# A minibinder against ribonuclease VapC from Halobacteria

Target sequence: MTESYVFDTEAIIAFLYDEPGHDVVADLLKAVFDGDTTGYLAETNACEVLYLVARFEGAEDDTPTTESLRLADRDLRSLERRGLTLARADWRLAAEVKADGHISLADAHAVALADEHDATLLVGGDDDFDDLPVDVDVSRFRTGSG

Starting binder: PLTAEEAKRQIDAVMAEFRKSRARYRRAKRRDPDDERADRAYVKARRSALRQLDAIDREMEAGPDKAGAREVERYIQEYGEELYFP

All structures and binding effects described here were computed, and would need experiments to confirm them.

## Helix 3 and the C-terminal loop

Round 1 made the edit Q77E, and the modelled interface improved. In the binder's third helix, Gln77 had rested against target Arg81. Glutamate kept that contact and added a salt bridge, along with a backbone hydrogen bond to target Arg82. A negative charge probably suited this basic patch, although binder Glu81 lost its salt bridge to Arg82. This variant became the working design.

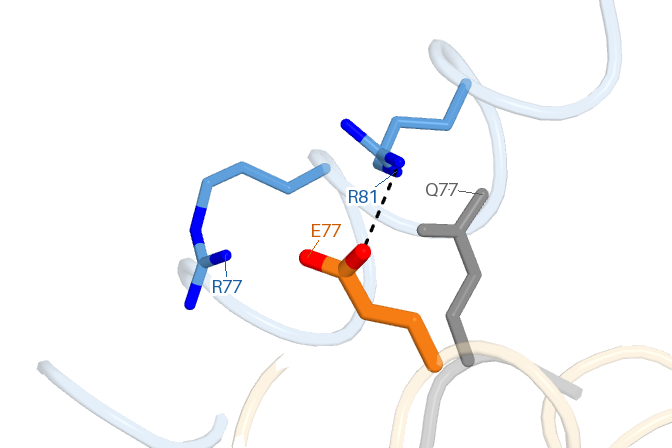
Q77E beside target Arg77 and Arg81, with the old side chain gray, the new one orange and target residues blue. Dashes in these pictures mark polar contacts in a single prediction; the text counts only contacts that most of the models share.

With E81D/F85N in round 2, computed binding went up sharply. Binder Glu81 had paired with target Lys30, whereas the shorter Asp81 engaged target Ser78, Arg81 and Arg82. Binder Phe85 had covered a largely hydrophobic patch including target Phe15, Ala26 and Phe33, while Asn85 hydrogen-bonded to target Arg82 instead. The tail may have fitted better against this polar surface, though neither edit was tested alone. Both were carried forward.

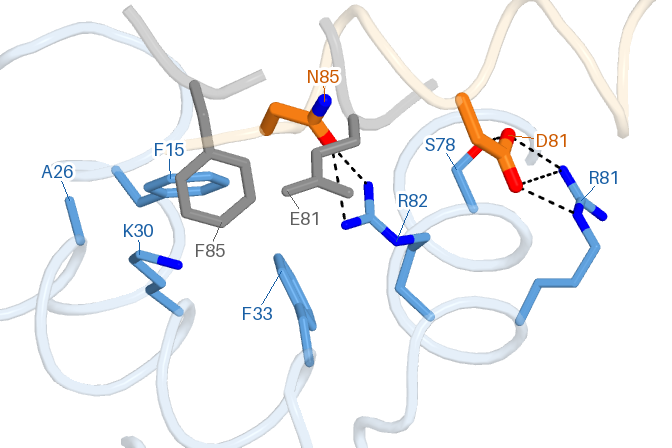
E81D/F85N with target Phe15, Lys30, Phe33, Ser78, Arg81 and Arg82.

Round 3 tried D34G/N85D, which came out level in the prediction. Binder loop position 34 had no lasting target contact with either residue. Binder Asp85 replaced the hydrogen bond to target Arg82 with a salt bridge, to no evident advantage. The working design stayed as it was.

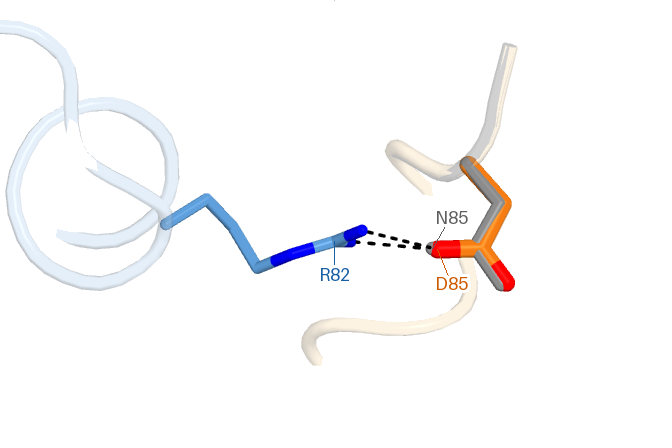
N85D next to target Arg82.

## The helix 2 face and its surroundings

In round 4, Y25Q/R58D was predicted to bind more weakly. Binder Tyr25, in helix 1, had hydrogen-bonded to target Asp18, which glutamine did not do. In helix 2, binder Arg58 had paired with target Glu67 and leaned on target Arg70, while Asp58 only grazed Arg70. Binder Asp57 and Glu61 also lost their salt bridges to that arginine. Either edit could have been responsible, and neither was kept.

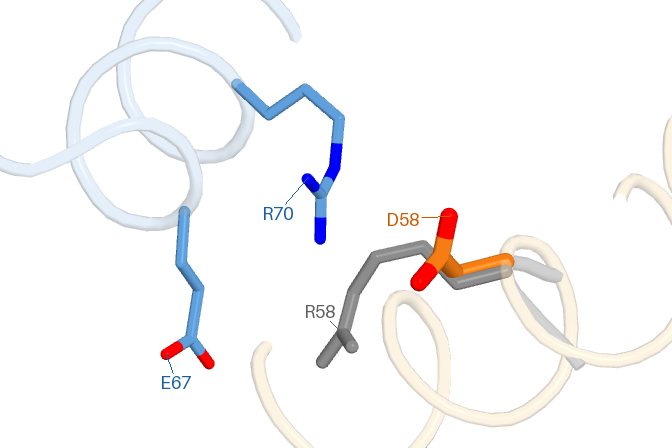
R58D with target Glu67 and Arg70.

Round 5 combined R46E/R47E/D54N, and the modelled interface deteriorated severely. Binder Arg46 had hydrogen-bonded to the backbone of target Leu16, binder Arg47 had paired with target Glu57 and Asp75, and binder Asp54 with target Arg70 and Arg74. The variant could not be placed reliably, so its contacts were unknown. Reversing or removing these charges probably spoiled the match with the target.

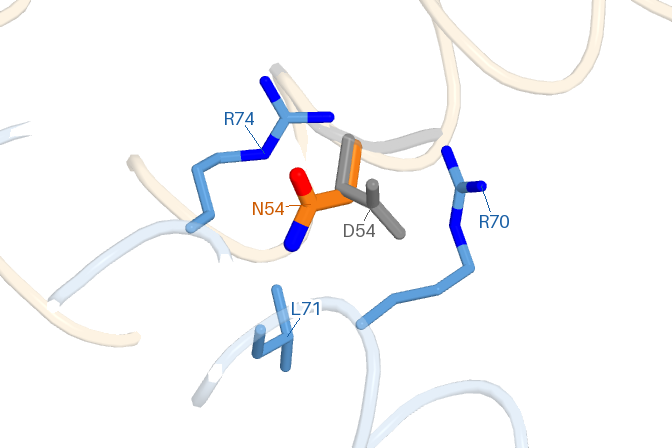
D54N overlaid on the earlier design's pose, with target Arg70, Leu71 and Arg74.

K20R/V43R/N85R came out far behind in the prediction in round 6. Binder Lys20 had made no stable contact, binder Val43 had sat against target Tyr17 and Asp18, and binder Asn85 had bonded to target Arg82. No trustworthy complex emerged. Arginine may have been too large at position 43 or repelled by Arg82 at position 85.

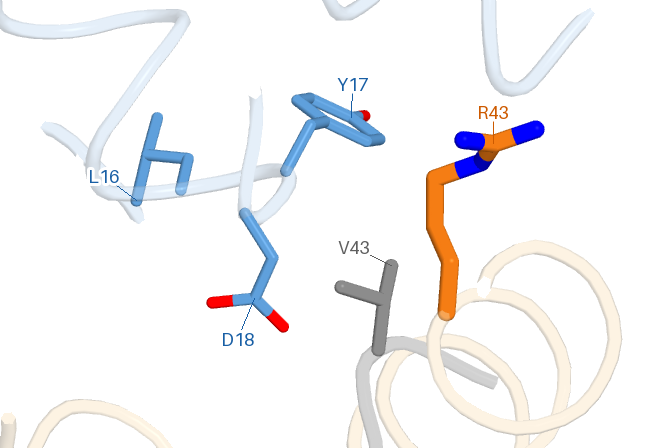
V43R near target Leu16, Tyr17 and Asp18.

Round 7 introduced P1M/V43F/E73K, and computed binding went down steeply. Of the binder residues replaced, only Val43 had steadily touched the target, and the variant's placement was again uncertain. Together with round 6, this suggested little room beside target Tyr17 and Asp18, although position 43 was never changed alone.

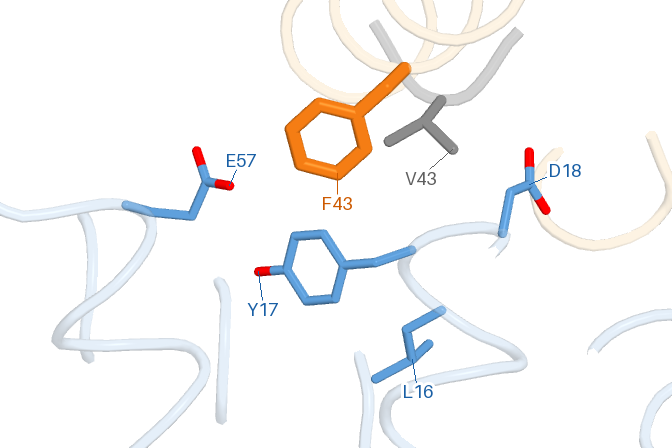
V43F among target Leu16, Tyr17, Asp18 and Glu57.

The round 8 variant, D54S, was predicted to bind much more weakly. Binder Asp54 had lain against target Leu71 and formed salt bridges with target Arg70 and Arg74. The small, neutral serine scarcely reached those arginines, and binder Arg51 also came away from Leu71. Binder Arg46 gained polar contacts, but these did not compensate. As a lone edit, this was strong evidence for the value of the carboxylate at position 54.

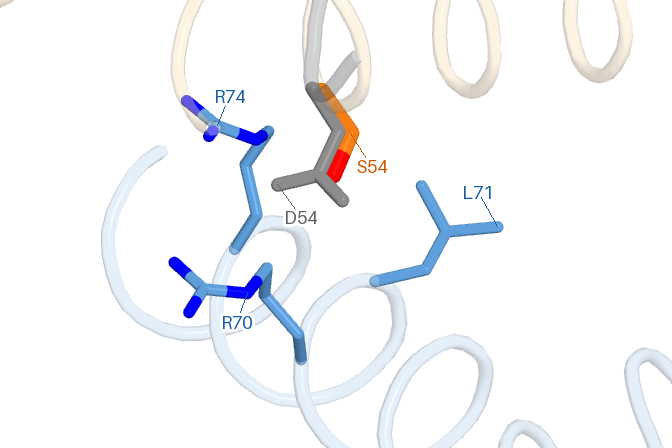
D54S facing target Arg70, Leu71 and Arg74.

Round 9 tested D34G alone, and computed binding hardly moved. Neither aspartate nor glycine engaged the target from this binder loop. A salt bridge appeared between binder Arg46 and target Asp18 without clear benefit. The working design was still the one from round 2.

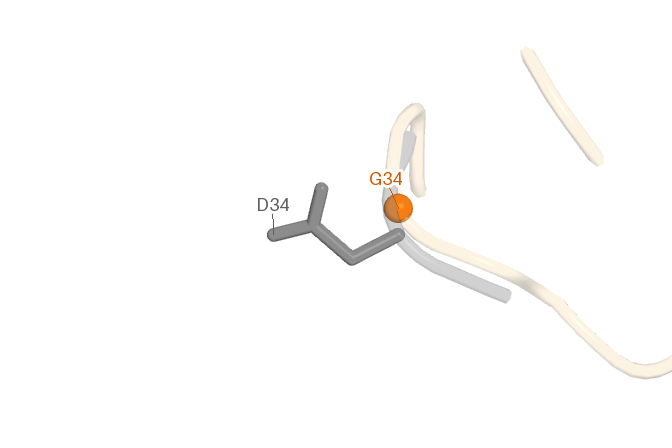
D34G, with no target residue near enough to be drawn.

Under Y25L/R47S/R51A in round 10, the modelled interface deteriorated greatly. The edits removed the binder hydroxyl that had bonded to target Asp18, as well as the binder arginines that had paired with target Glu57 and, for Arg47, Asp75. No dependable arrangement was predicted. Leaving this acidic patch without positive partners was a plausible cause, and the edits were dropped.

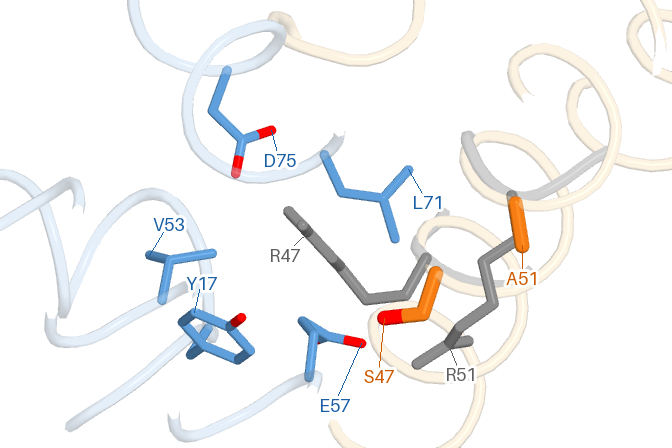
R47S/R51A superimposed on the earlier design's pose, with target Tyr17, Glu57, Leu71 and Asp75.

## Across helices 2 and 3

Round 11 made the edits R58K/E77D, and computed binding went down. Binder Lys58 still touched target Arg70 but lacked the salt bridge that arginine had made to target Glu67, and binder Asp57 lost its pairing with Arg70. Binder Asp77 retained glutamate's contacts with target Arg81. The visible losses thus lay around position 58, though the edits were not separated. Neither was retained.

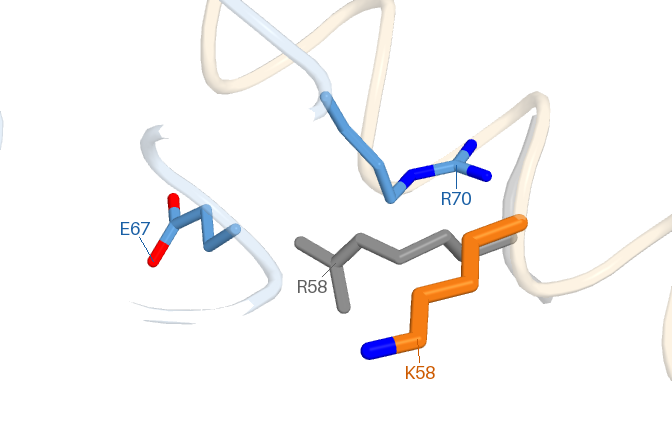
R58K beside target Glu67 and Arg70.

In round 12, R51N/Y84I came out far behind the working design in the prediction. Binder Arg51 had paired with target Glu57 and touched target Leu71. Binder Tyr84 had nestled against target Leu16, Asp75 and Ser78, hydrogen-bonding to Asp75. The new complex was too uncertain to interpret, but asparagine lacks arginine's charge and reach, and isoleucine has neither ring nor hydroxyl. Either loss may have mattered.

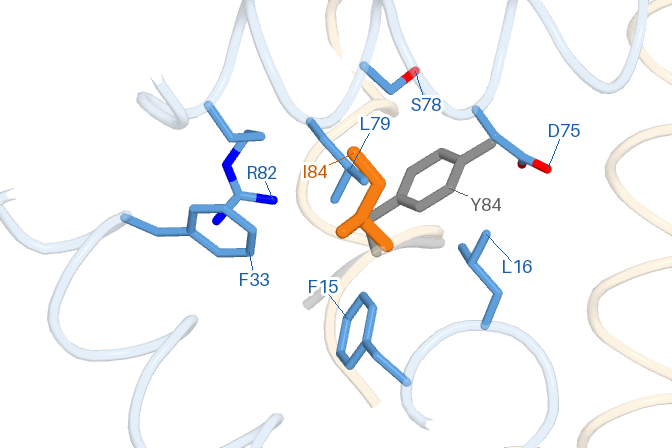
Y84I laid over the earlier design's pose, with target Phe15, Leu16, Asp75 and Ser78.

With E77K, the round 13 variant was predicted to bind far more weakly. Binder Glu77 had formed a salt bridge with target Arg81, and with lysine there the binder had no reliable placement. Repulsion from the target's arginines was the likely reason, consistent with glutamate having outranked neutral glutamine in round 1. Glu77 stayed.

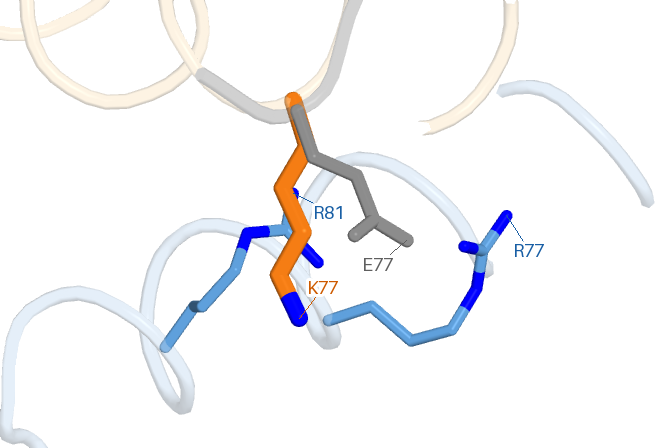
E77K overlaid on the earlier design's pose, with target Arg77 and Arg81.

Round 14 brought together D34G/I76V/Y79K, which came out ahead in the prediction. Binder positions 34 and 79 had no persistent target contact before or after, and binder Val76 only brushed target Arg74, as isoleucine had. The edited residues' own contacts therefore did not explain the gain.

Elsewhere, binder Glu77 added a salt bridge to target Arg77, while binder Arg46 and Tyr84 settled against target Leu16 and Phe15, respectively. Binder Asp57 and Pro86 lost some contacts. Since D34G alone had been neutral, an indirect effect of the helix 3 edits seemed possible. This variant became the working design.

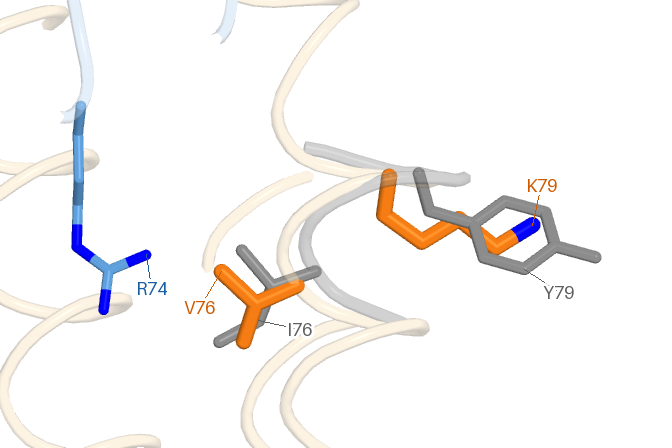
I76V/Y79K with target Arg74.

Round 15 tried R46Y/L50Y/D81S, and the modelled interface deteriorated sharply. Binder Arg46 had hydrogen-bonded to the backbone of target Phe15 and Leu16, binder Leu50 had lain against target Leu71 and Arg74, and binder Asp81 had paired with target Arg81. The variant gave no credible bound structure. Bulky rings may have crowded the helix 2 face, and serine could not supply aspartate's charge. None of the edits was kept.

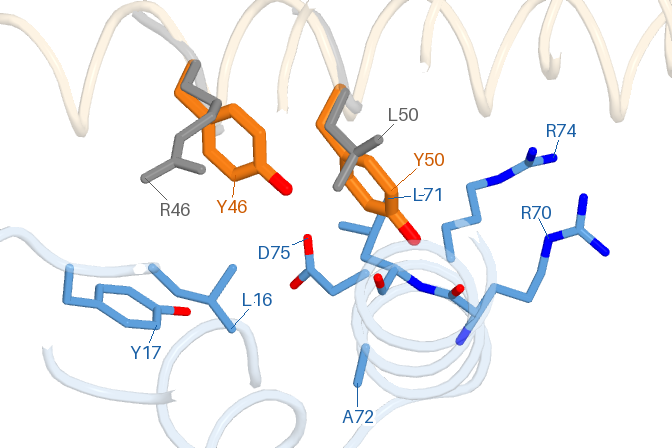
R46Y/L50Y placed on the earlier design's pose, with target Leu16, Tyr17, Leu71, Arg74 and Asp75.

R47K/D81E left computed binding about the same in round 16. Binder Lys47 kept the salt bridge to target Asp75 and touched target Tyr17 and Glu57, but no longer paired with Glu57. Binder Glu81 kept the contacts with target Arg82 while losing those with target Ser78 and Arg81. Preserving the charges may have made these edits tolerable. The working design was unchanged.

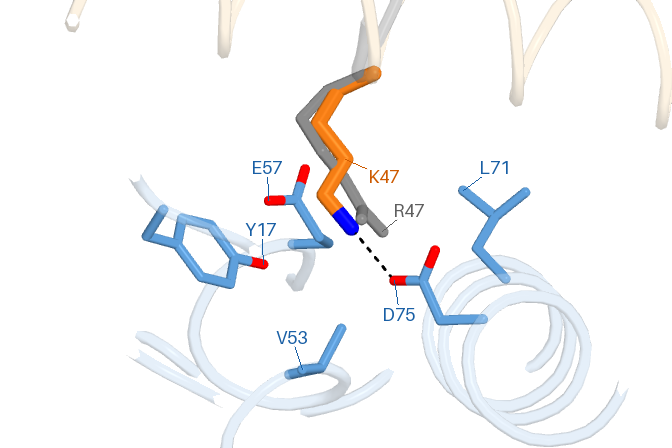
R47K with target Tyr17, Val53, Glu57, Leu71 and Asp75.

## The whole interface

The best design overall came from round 14. It carried D34G/I76V/Q77E/Y79K/E81D/F85N and was predicted to bind much more tightly than the starting binder, with a confidently modelled interface.

Final sequence: PLTAEEAKRQIDAVMAEFRKSRARYRRAKRRDPGDERADRAYVKARRSALRQLDAIDREMEAGPDKAGAREVERYVEEKGDELYNP

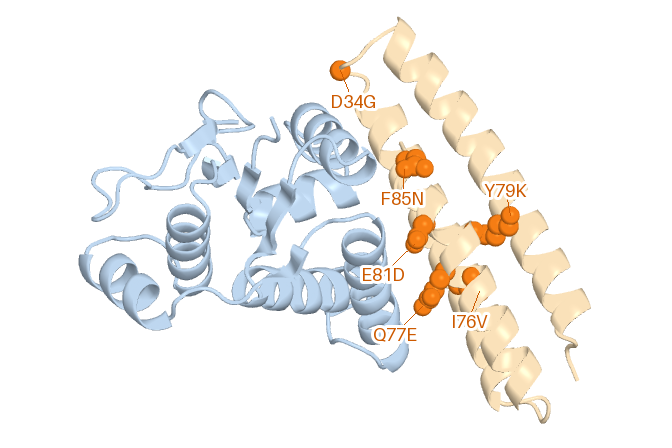
The final complex, with the target pale blue, the binder pale orange and the side chains that differ from the start as orange spheres.

The predictions favored a binder whose charges complemented the target patch by patch. The clearest cases were binder Asp54, facing target Arg70 and Arg74, and binder Glu77, facing target Arg77 and Arg81. Serine at 54 or lysine at 77 was enough to lower computed binding greatly.

Evidence elsewhere came from combined edits and was less certain. On helix 2, the predictions favored positive side chains at binder positions 47 and 51 for the acidic patch of target Glu57 and Asp75, arginine at 46 for the target backbone, and arginine at 58 for target Glu67. Modest aliphatic side chains suited binder positions 43 and 50. Tyrosines at binder positions 25 and 84 supplied hydrogen bonds to target Asp18 and Asp75, respectively, while an acid at 81 and asparagine or aspartate at 85 suited the surface around target Arg82.

The changes to avoid, by these predictions, were added bulk at binder positions 43 and 50, removal or reversal of the paired charges on helix 2, and positive side chains opposite target Arg81 and Arg82.